User: The target is a LuxR family transcriptional regulator from Oryzicola mucosus.

Target sequence: MRFLTALAPYGLRDLLITGLPSGPRRQWQSEIICLGWPEEWYQRYLEQDHFAADPCAAQCRSSILPFRWSDLSLADLTPRQRLVMSEATEFNMHDGVCVPIHAPFRVPAVVTLAGDRLDVGKRELLHIEMMAQCVFRTICQLEGYDLMNPTPMLSPREREILQWSSAGKSAEDTGCILGITKKTVEYHLRNSRMKLETINTVHTVVEAIRQKEILP

Starting minibinder sequence: MFEVELEMTRFEKDGIEYALVKIIATDSDGESLTKYLEFRVESTPENPRYSIFLKDEDGNKVYELKVN

The predicted pose of the binder on its target:
Amino acid sequence: MRFLTALAPYGLRDLLITGLPSGPRRQWQSEIICLGWPEEWYQRYLEQDHFAADPCAAQCRSSILPFRWSDLSLADLTPRQRLVMSEATEFNMHDGVCVPIHAPFRVPAVVTLAGDRLDVGKRELLHIEMMAQCVFRTICQLEGYDLMNPTPMLSPREREILQWSSAGKSAEDTGCILGITKKTVEYHLRNSRMKLETINTVHTVVEAIRQKEILP
Amino acid sequence: MFEVELEMTRFEKDGIEYALVKIIATDSDGESLTKYLEFRVESTPENPRYSIFLKDEDGNKVYELKVN
Repeated sequence: MRFLTALAPYGLRDLLITGLPSGPRRQWQSEIICLGWPEEWYQRYLEQDHFAADPCAAQCRSSILPFRWSDLSLADLTPRQRLVMSEATEFNMHDGVCVPIHAPFRVPAVVTLAGDRLDVGKRELLHIEMMAQCVFRTICQLEGYDLMNPTPMLSPREREILQWSSAGKSAEDTGCILGITKKTVEYHLRNSRMKLETINTVHTVVEAIRQKEILP
Repeated sequence: MFEVELEMTRFEKDGIEYALVKIIATDSDGESLTKYLEFRVESTPENPRYSIFLKDEDGNKVYELKVN
């Protein structure tokens, strides 16, 4: 049984910590770090593919600031996005707090907390943010992930080559630019595909950007 | 996958209110790590400020941040 009594004063109950992959057919389930949702909501969320339309996930990919779910403007949400929010209420998840997490060499992530009736103002958001960051840092330490000296998945040469690929350069052109053979470039592209579990160069470039291995 | 426990205890020291948050993370192998986050819940008498401390399992201060 998880023991989250620190959240009770804020009206918060359910915790989820998860990576936020994007794009078609991304497998969100492999990015879940800590699952504290009611089982029936988790199954509904999967069944309905709510991750693809979740407005909280979209906001967290582009923002570093914590927010309450109710801070999202309903006028800016599509009916499909509103459906995600309305179905959560069937499980007493009427509002929540999202703390976006952006760490080097990792996909964007979130510490998200849900409850029925929140007692969270600006001061409480700061406290929640600090708790969420400390939770995330503690997990990173258990994983052996060093936030001060993060280890990228790709080698420096792999990242350099993918950066040129993202600029529209062929393997041959990239080889000319870097002073190496086309075969050497292709070797690094293959290794990058294997490390990022992708099937072609376009897919690899997109995934490298998502994991912050390269810049867009 | 990880499991997380969060527990808050409030206390007063020299007329100032504090909150201590105990964080326990446990991995799928059953290995765990405990951290403490200590912060002031209320402002100081003269200058409303926040003090935030990260502490290890033994209660040693590892980091301090003062926030206005």

Advisor: All structures and binding outcomes discussed here are computed rather than measured.

User: What does E7T do in the binder's first strand?

Advisor: Predicted affinity is essentially unchanged, so the starting design remains the parent. E7 only grazes target T5 and A6, and threonine is similarly peripheral, brushing those residues and F3. The negative charge seems to contribute little here.

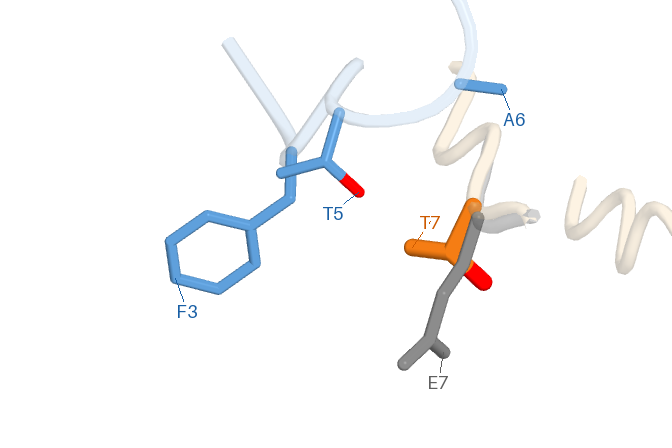
E7T beside target F3, T5 and A6, with the old side chain gray, the new one orange and target residues blue. The close-ups each come from a single predicted structure, whose polar contacts are dashed; the description keeps to bonds found in a majority of the models.

User: What about M8V, next along the strand?

Advisor: This candidate comes out far behind in the prediction and is dropped. Binder M8 rests against target A6 and M131, whereas the valine version has no reliably modelled binding pose. Valine is also hydrophobic, but it probably lacks the reach of methionine's long, flexible side chain.

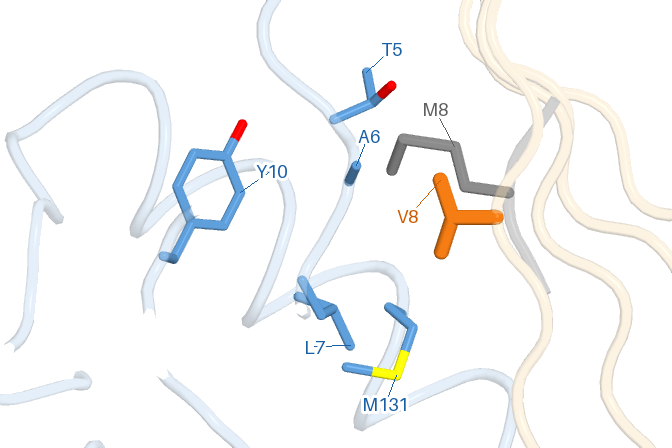
M8V with target A6, L7, Y10 and M131.

User: How does I23A fare in the second strand?

Advisor: It is expected to hurt, so the parent keeps isoleucine. Binder I23 sits against C134, V135 and T138 on a target helix. With alanine, the binder's placement is uncertain and no new contacts can be described. A lone methyl group plausibly leaves this largely nonpolar patch underfilled.

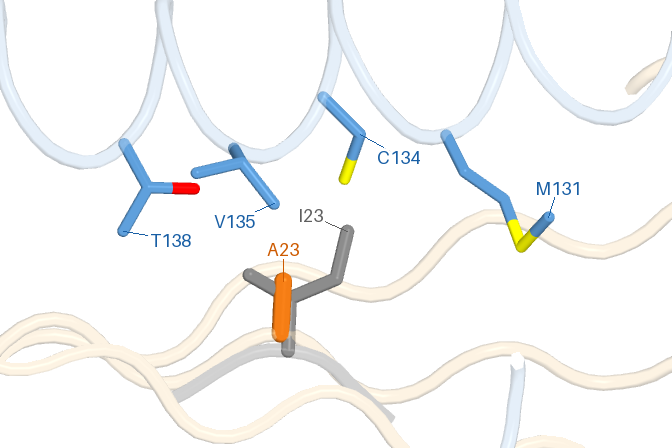
I23A with target M131, C134, V135 and T138.

User: And M1R, at the binder's N-terminus?

Advisor: The prediction is about level, and the parent stands. M1 lies against target I32 and L35, while arginine keeps only I32. This loop position apparently tolerates both a charge and the loss of some hydrophobic contact.

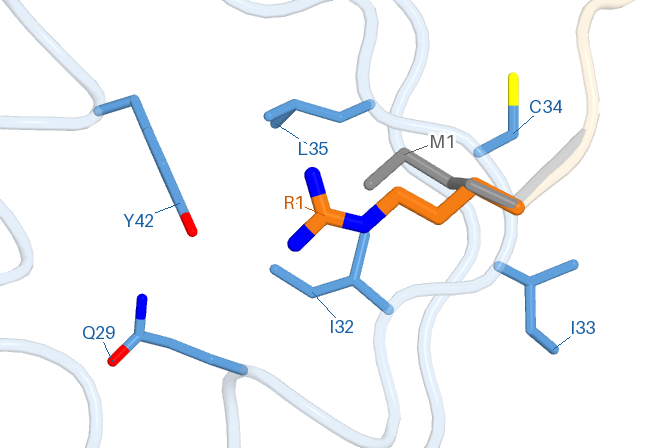
M1R near target I32, I33, C34 and L35.

User: What happens with K35R in the third strand?

Advisor: Predicted affinity is higher, and this candidate becomes the parent. Like lysine, binder R35 leans on target T138 and hydrogen bonds to Q141. Elsewhere, binder F39 gains contact with target M130. Arginine's broad guanidinium group may suit this polar spot better, though such similar contacts leave the cause uncertain.

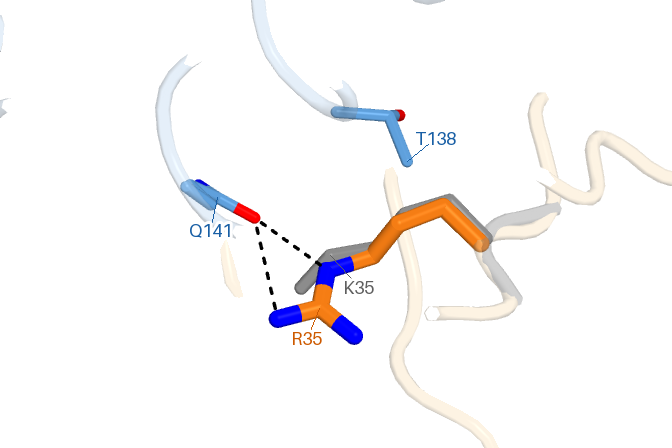
K35R with target T138 and Q141.

User: On that parent, what does V21W do in the second strand?

Advisor: It makes little predicted difference and is not kept. Binder V21 touches target M131, and tryptophan extends that to A6, L7 and Y10. Binder L6 also gains M131. However, binder F2, V4 and L6 lose their packing against target I33, L15 and L4, respectively. The large ring seems to trade one set of contacts for another.

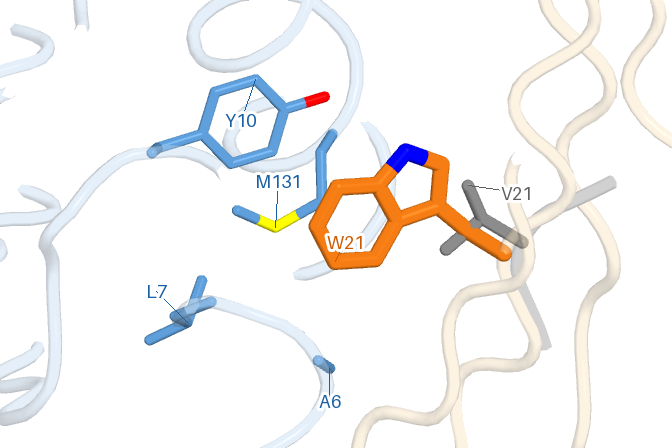
V21W with target A6, L7, Y10 and M131.

User: Back in the first strand, how about E5L?

Advisor: It is computed to be neutral, leaving the parent as it is. Either side chain at binder position 5 lies against target F3, and the candidate loses a separate contact between binder D27 and target L142. A more hydrophobic neighbor for that aromatic ring brings no evident net benefit.

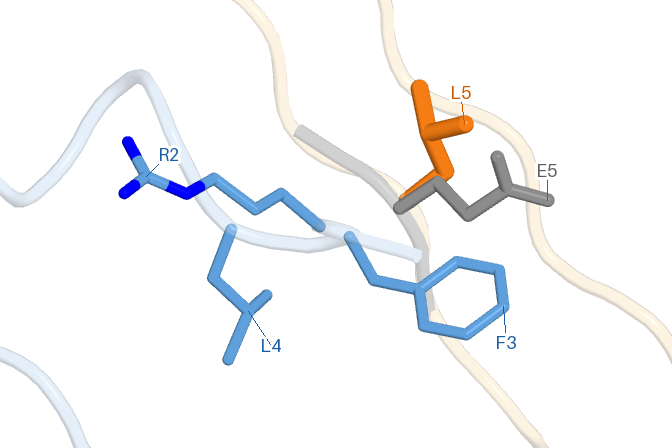
E5L with target R2, F3 and L4.

User: What follows from D27G in the second strand?

Advisor: Predicted binding stays about the same, so D27 is retained. The aspartate rests on target L142, which glycine hardly reaches. A carboxylate is an indifferent partner for leucine, which may be why removing it costs so little.

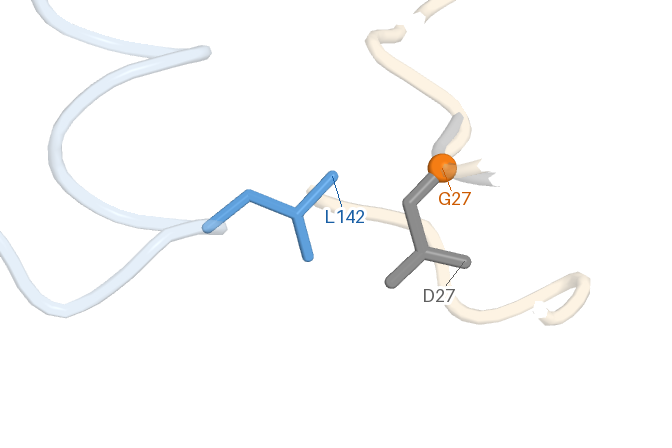
D27G beside target L142.

User: And the charge reversal K22E, in the same strand?

Advisor: It comes out far ahead in the prediction and joins K35R in the new parent. Neither lysine nor glutamate at binder position 22 makes a lasting contact with the target, and binder L37 even loses its contact with target C134. The contacts do not explain the gain. An effect on the binder's own sheet or its overall charge is possible.

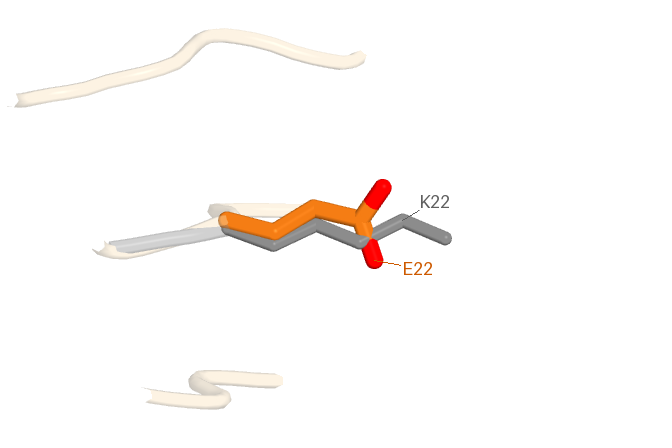
K22E, with no target residue close enough to be drawn.

User: What about E42D, in the loop after the third strand?

Advisor: This mutation is expected to help, and it is carried forward. Both acidic side chains only skim target R123, while binder L37 regains its contact with target C134. The shorter aspartate may settle the loop differently, but that is an inference, since its own contact looks unchanged.

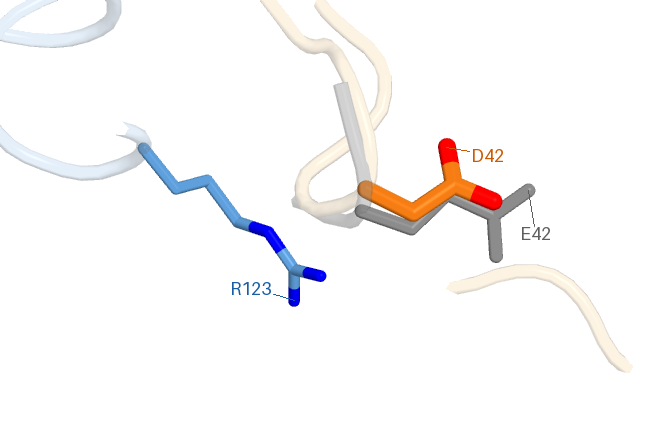
E42D beside target R123.

User: Further along that loop, what does E46P do?

Advisor: Predicted affinity is much lower, and the candidate is discarded. Binder E46 forms a salt bridge with target K122, whereas proline has no persistent target contact. Binder P45 also comes away from K122, although binder P48 gains target L126. Losing the charge pair is a likely cause, and a second consecutive proline may also distort the loop.

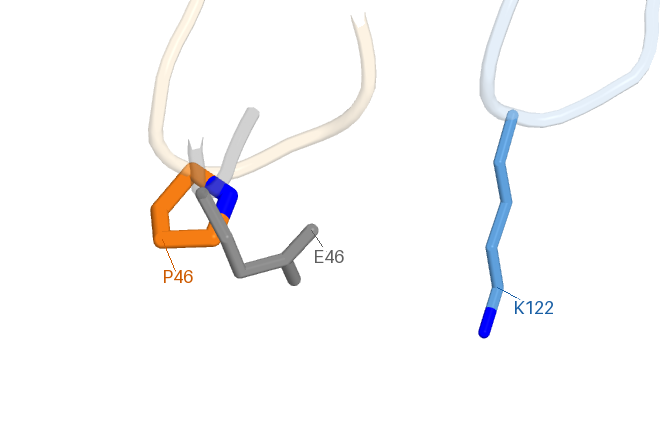
E46P beside target K122.

User: How does F2K fare in the N-terminal loop?

Advisor: It ties with the parent in the prediction and is not adopted. Binder F2 makes a backbone hydrogen bond with target I33 and nestles against I33, I139, L142 and E143. Lysine preserves the backbone bond and all the packing except that with I33, and adds a salt bridge to E143. The charge pair may offset the missing ring.

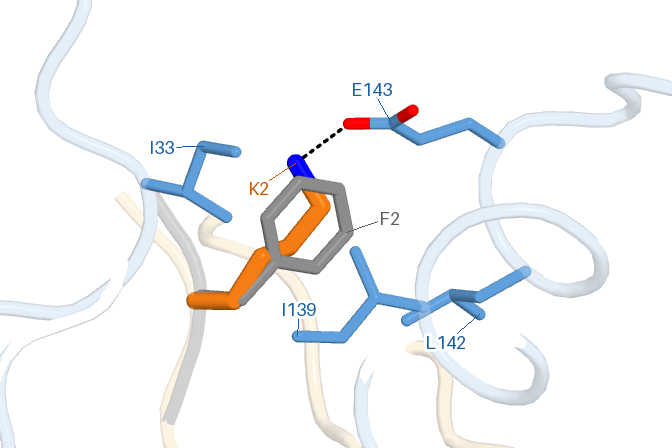
F2K with target I33, I139, L142 and E143.

User: And F2H at the same position?

Advisor: No real change in affinity is predicted, so phenylalanine stays. Histidine keeps the backbone bond to target I33, lies against I139 and E143, and hydrogen bonds to E143, but gives up packing with I33 and L142. Binder M1 gains target L35. The backbone pairing shared by these variants may matter more than the particular side chain.

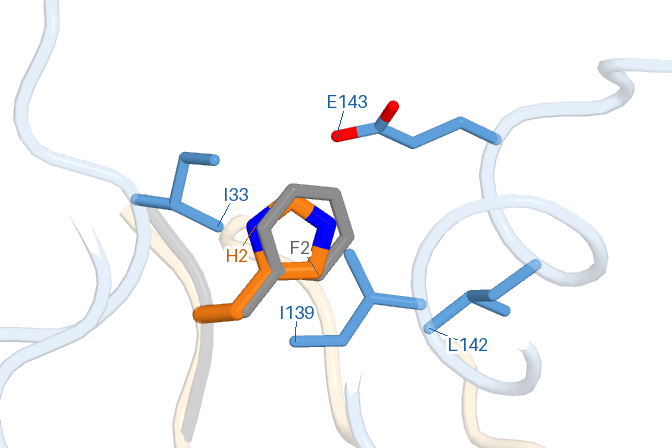
F2H with target I33, I139, L142 and E143.

User: What does A25E do in the second strand?

Advisor: It is computed to be strongly unfavorable and is rejected. Binder A25 makes only light contact with target T138, I139 and L142, and the glutamate candidate cannot be placed on the target with confidence. Alanine probably occupies a tight, mostly nonpolar space, where a longer, charged side chain would be crowded and poorly hydrated.

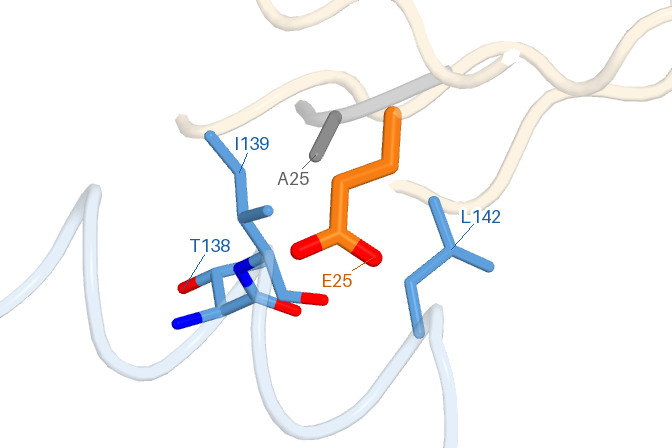
A25E laid onto the parent's pose, with target T138, I139 and L142.

User: What about L6F in the first strand?

Advisor: The candidate falls behind in the prediction, so leucine remains. Binder L6 forms backbone hydrogen bonds with target F3, T5 and A6 while fitting against L4, L7 and V135. Phenylalanine keeps L4 and V135 and adds M131, but loses L7 and those backbone bonds. Binder M8 also loses target A6.

In exchange, binder R35 hydrogen bonds to the backbone of target R137, and binder T44 meets target R123, apparently without making up the loss. The ring may push the strand away from the target's N-terminal segment.

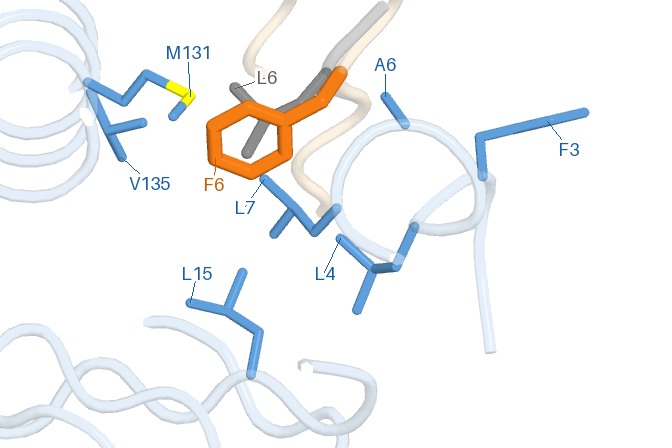
L6F with target F3, L4, A6, L7, M131 and V135.

User: What does M8V do on the current parent?

Advisor: It is again expected to hurt, though less severely, and is left out. Binder M8 here contacts target A6, Y10 and M131, while valine only brushes A6 and M131. Binder L6 loses its packing with target L4 and its backbone bonds to F3 and T5. Binder V4 and L6 gain packing with target F3, and binder E7 forms a salt bridge with target R2. Both M8V results suggest that methionine's length helps seat this strand.

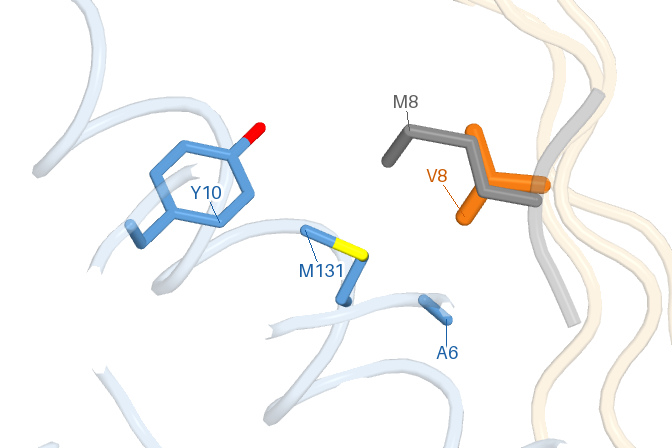
M8V with target A6, Y10 and M131.

User: How does S32D fare in the third strand?

Advisor: Predicted affinity drops sharply, and the parent is unchanged. Binder S32 just grazes target L142, and aspartate has no stable target contact. Farther away, binder L6 gains target M131 but loses L7 and its backbone bond to F3. These shifts hardly explain so large a drop, though aspartate's poor fit to beta strands may contribute.

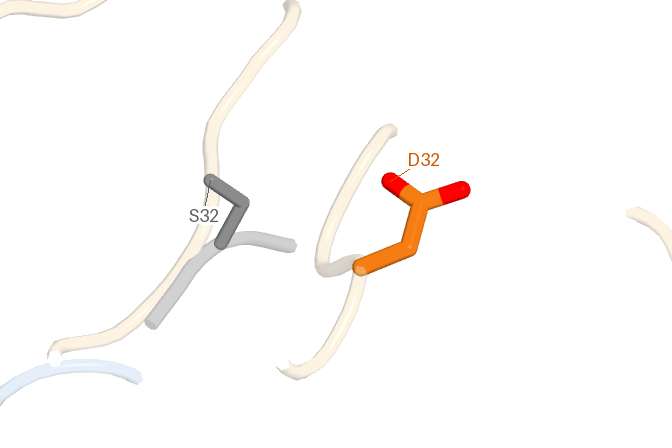
S32D with the old binder laid onto the new pose and no target residue close enough to be drawn.

User: And Y50M in the fourth strand?

Advisor: It is expected neither to help nor to hurt, and is not kept. In this parent, binder Y50 rests on target M130, and methionine does the same. That contact does not seem to require an aromatic ring or a hydroxyl group.

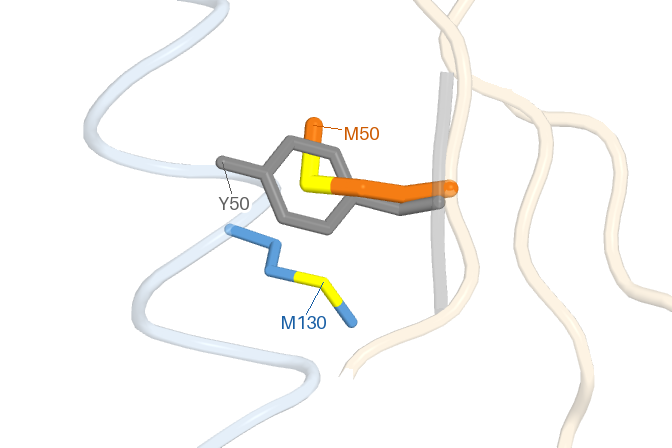
Y50M beside target M130.

User: Which design is best overall?

Advisor: The one combining K35R, K22E and E42D, which has a confidently modelled interface and far higher predicted affinity than the start.

Its sequence is: MFEVELEMTRFEKDGIEYALVEIIATDSDGESLTRYLEFRVDSTPENPRYSIFLKDEDGNKVYELKVN

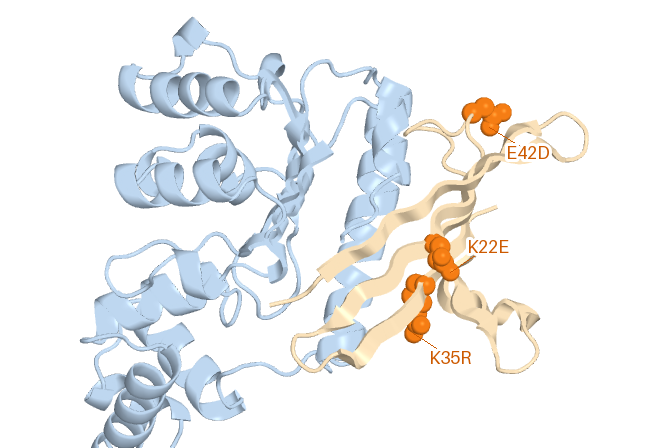
The whole final complex, with the target pale blue, the binder pale orange and side chains that differ from the start as orange spheres.

User: What does this target want from a binder?

Advisor: The predictions favor a sheet that lays well-fitted hydrophobic side chains against the target's N-terminal segment and its helical face around M131, C134, V135 and T138. On the binder, that means leucine at 6 with its backbone hydrogen bonds intact, a long methionine at 8, isoleucine at 23 and a small alanine at 25. Binder V4, L33, L37 and F39 extend this surface, although no mutation tests them.

Around that core, the predictions favor arginine at binder position 35 for target Q141 and glutamate at 46 for target K122. They also prefer binder E22 and D42, for reasons the contacts leave unclear. Binder positions 1, 2, 5, 7, 21, 27 and 50 tolerate the substitutions tried, with position 2 always keeping its backbone bond to target I33.

The changes to avoid, according to the predictions, are shortening binder M8 or I23, enlarging L6 to phenylalanine, placing an acidic side chain at 25 or 32, and replacing E46 with proline.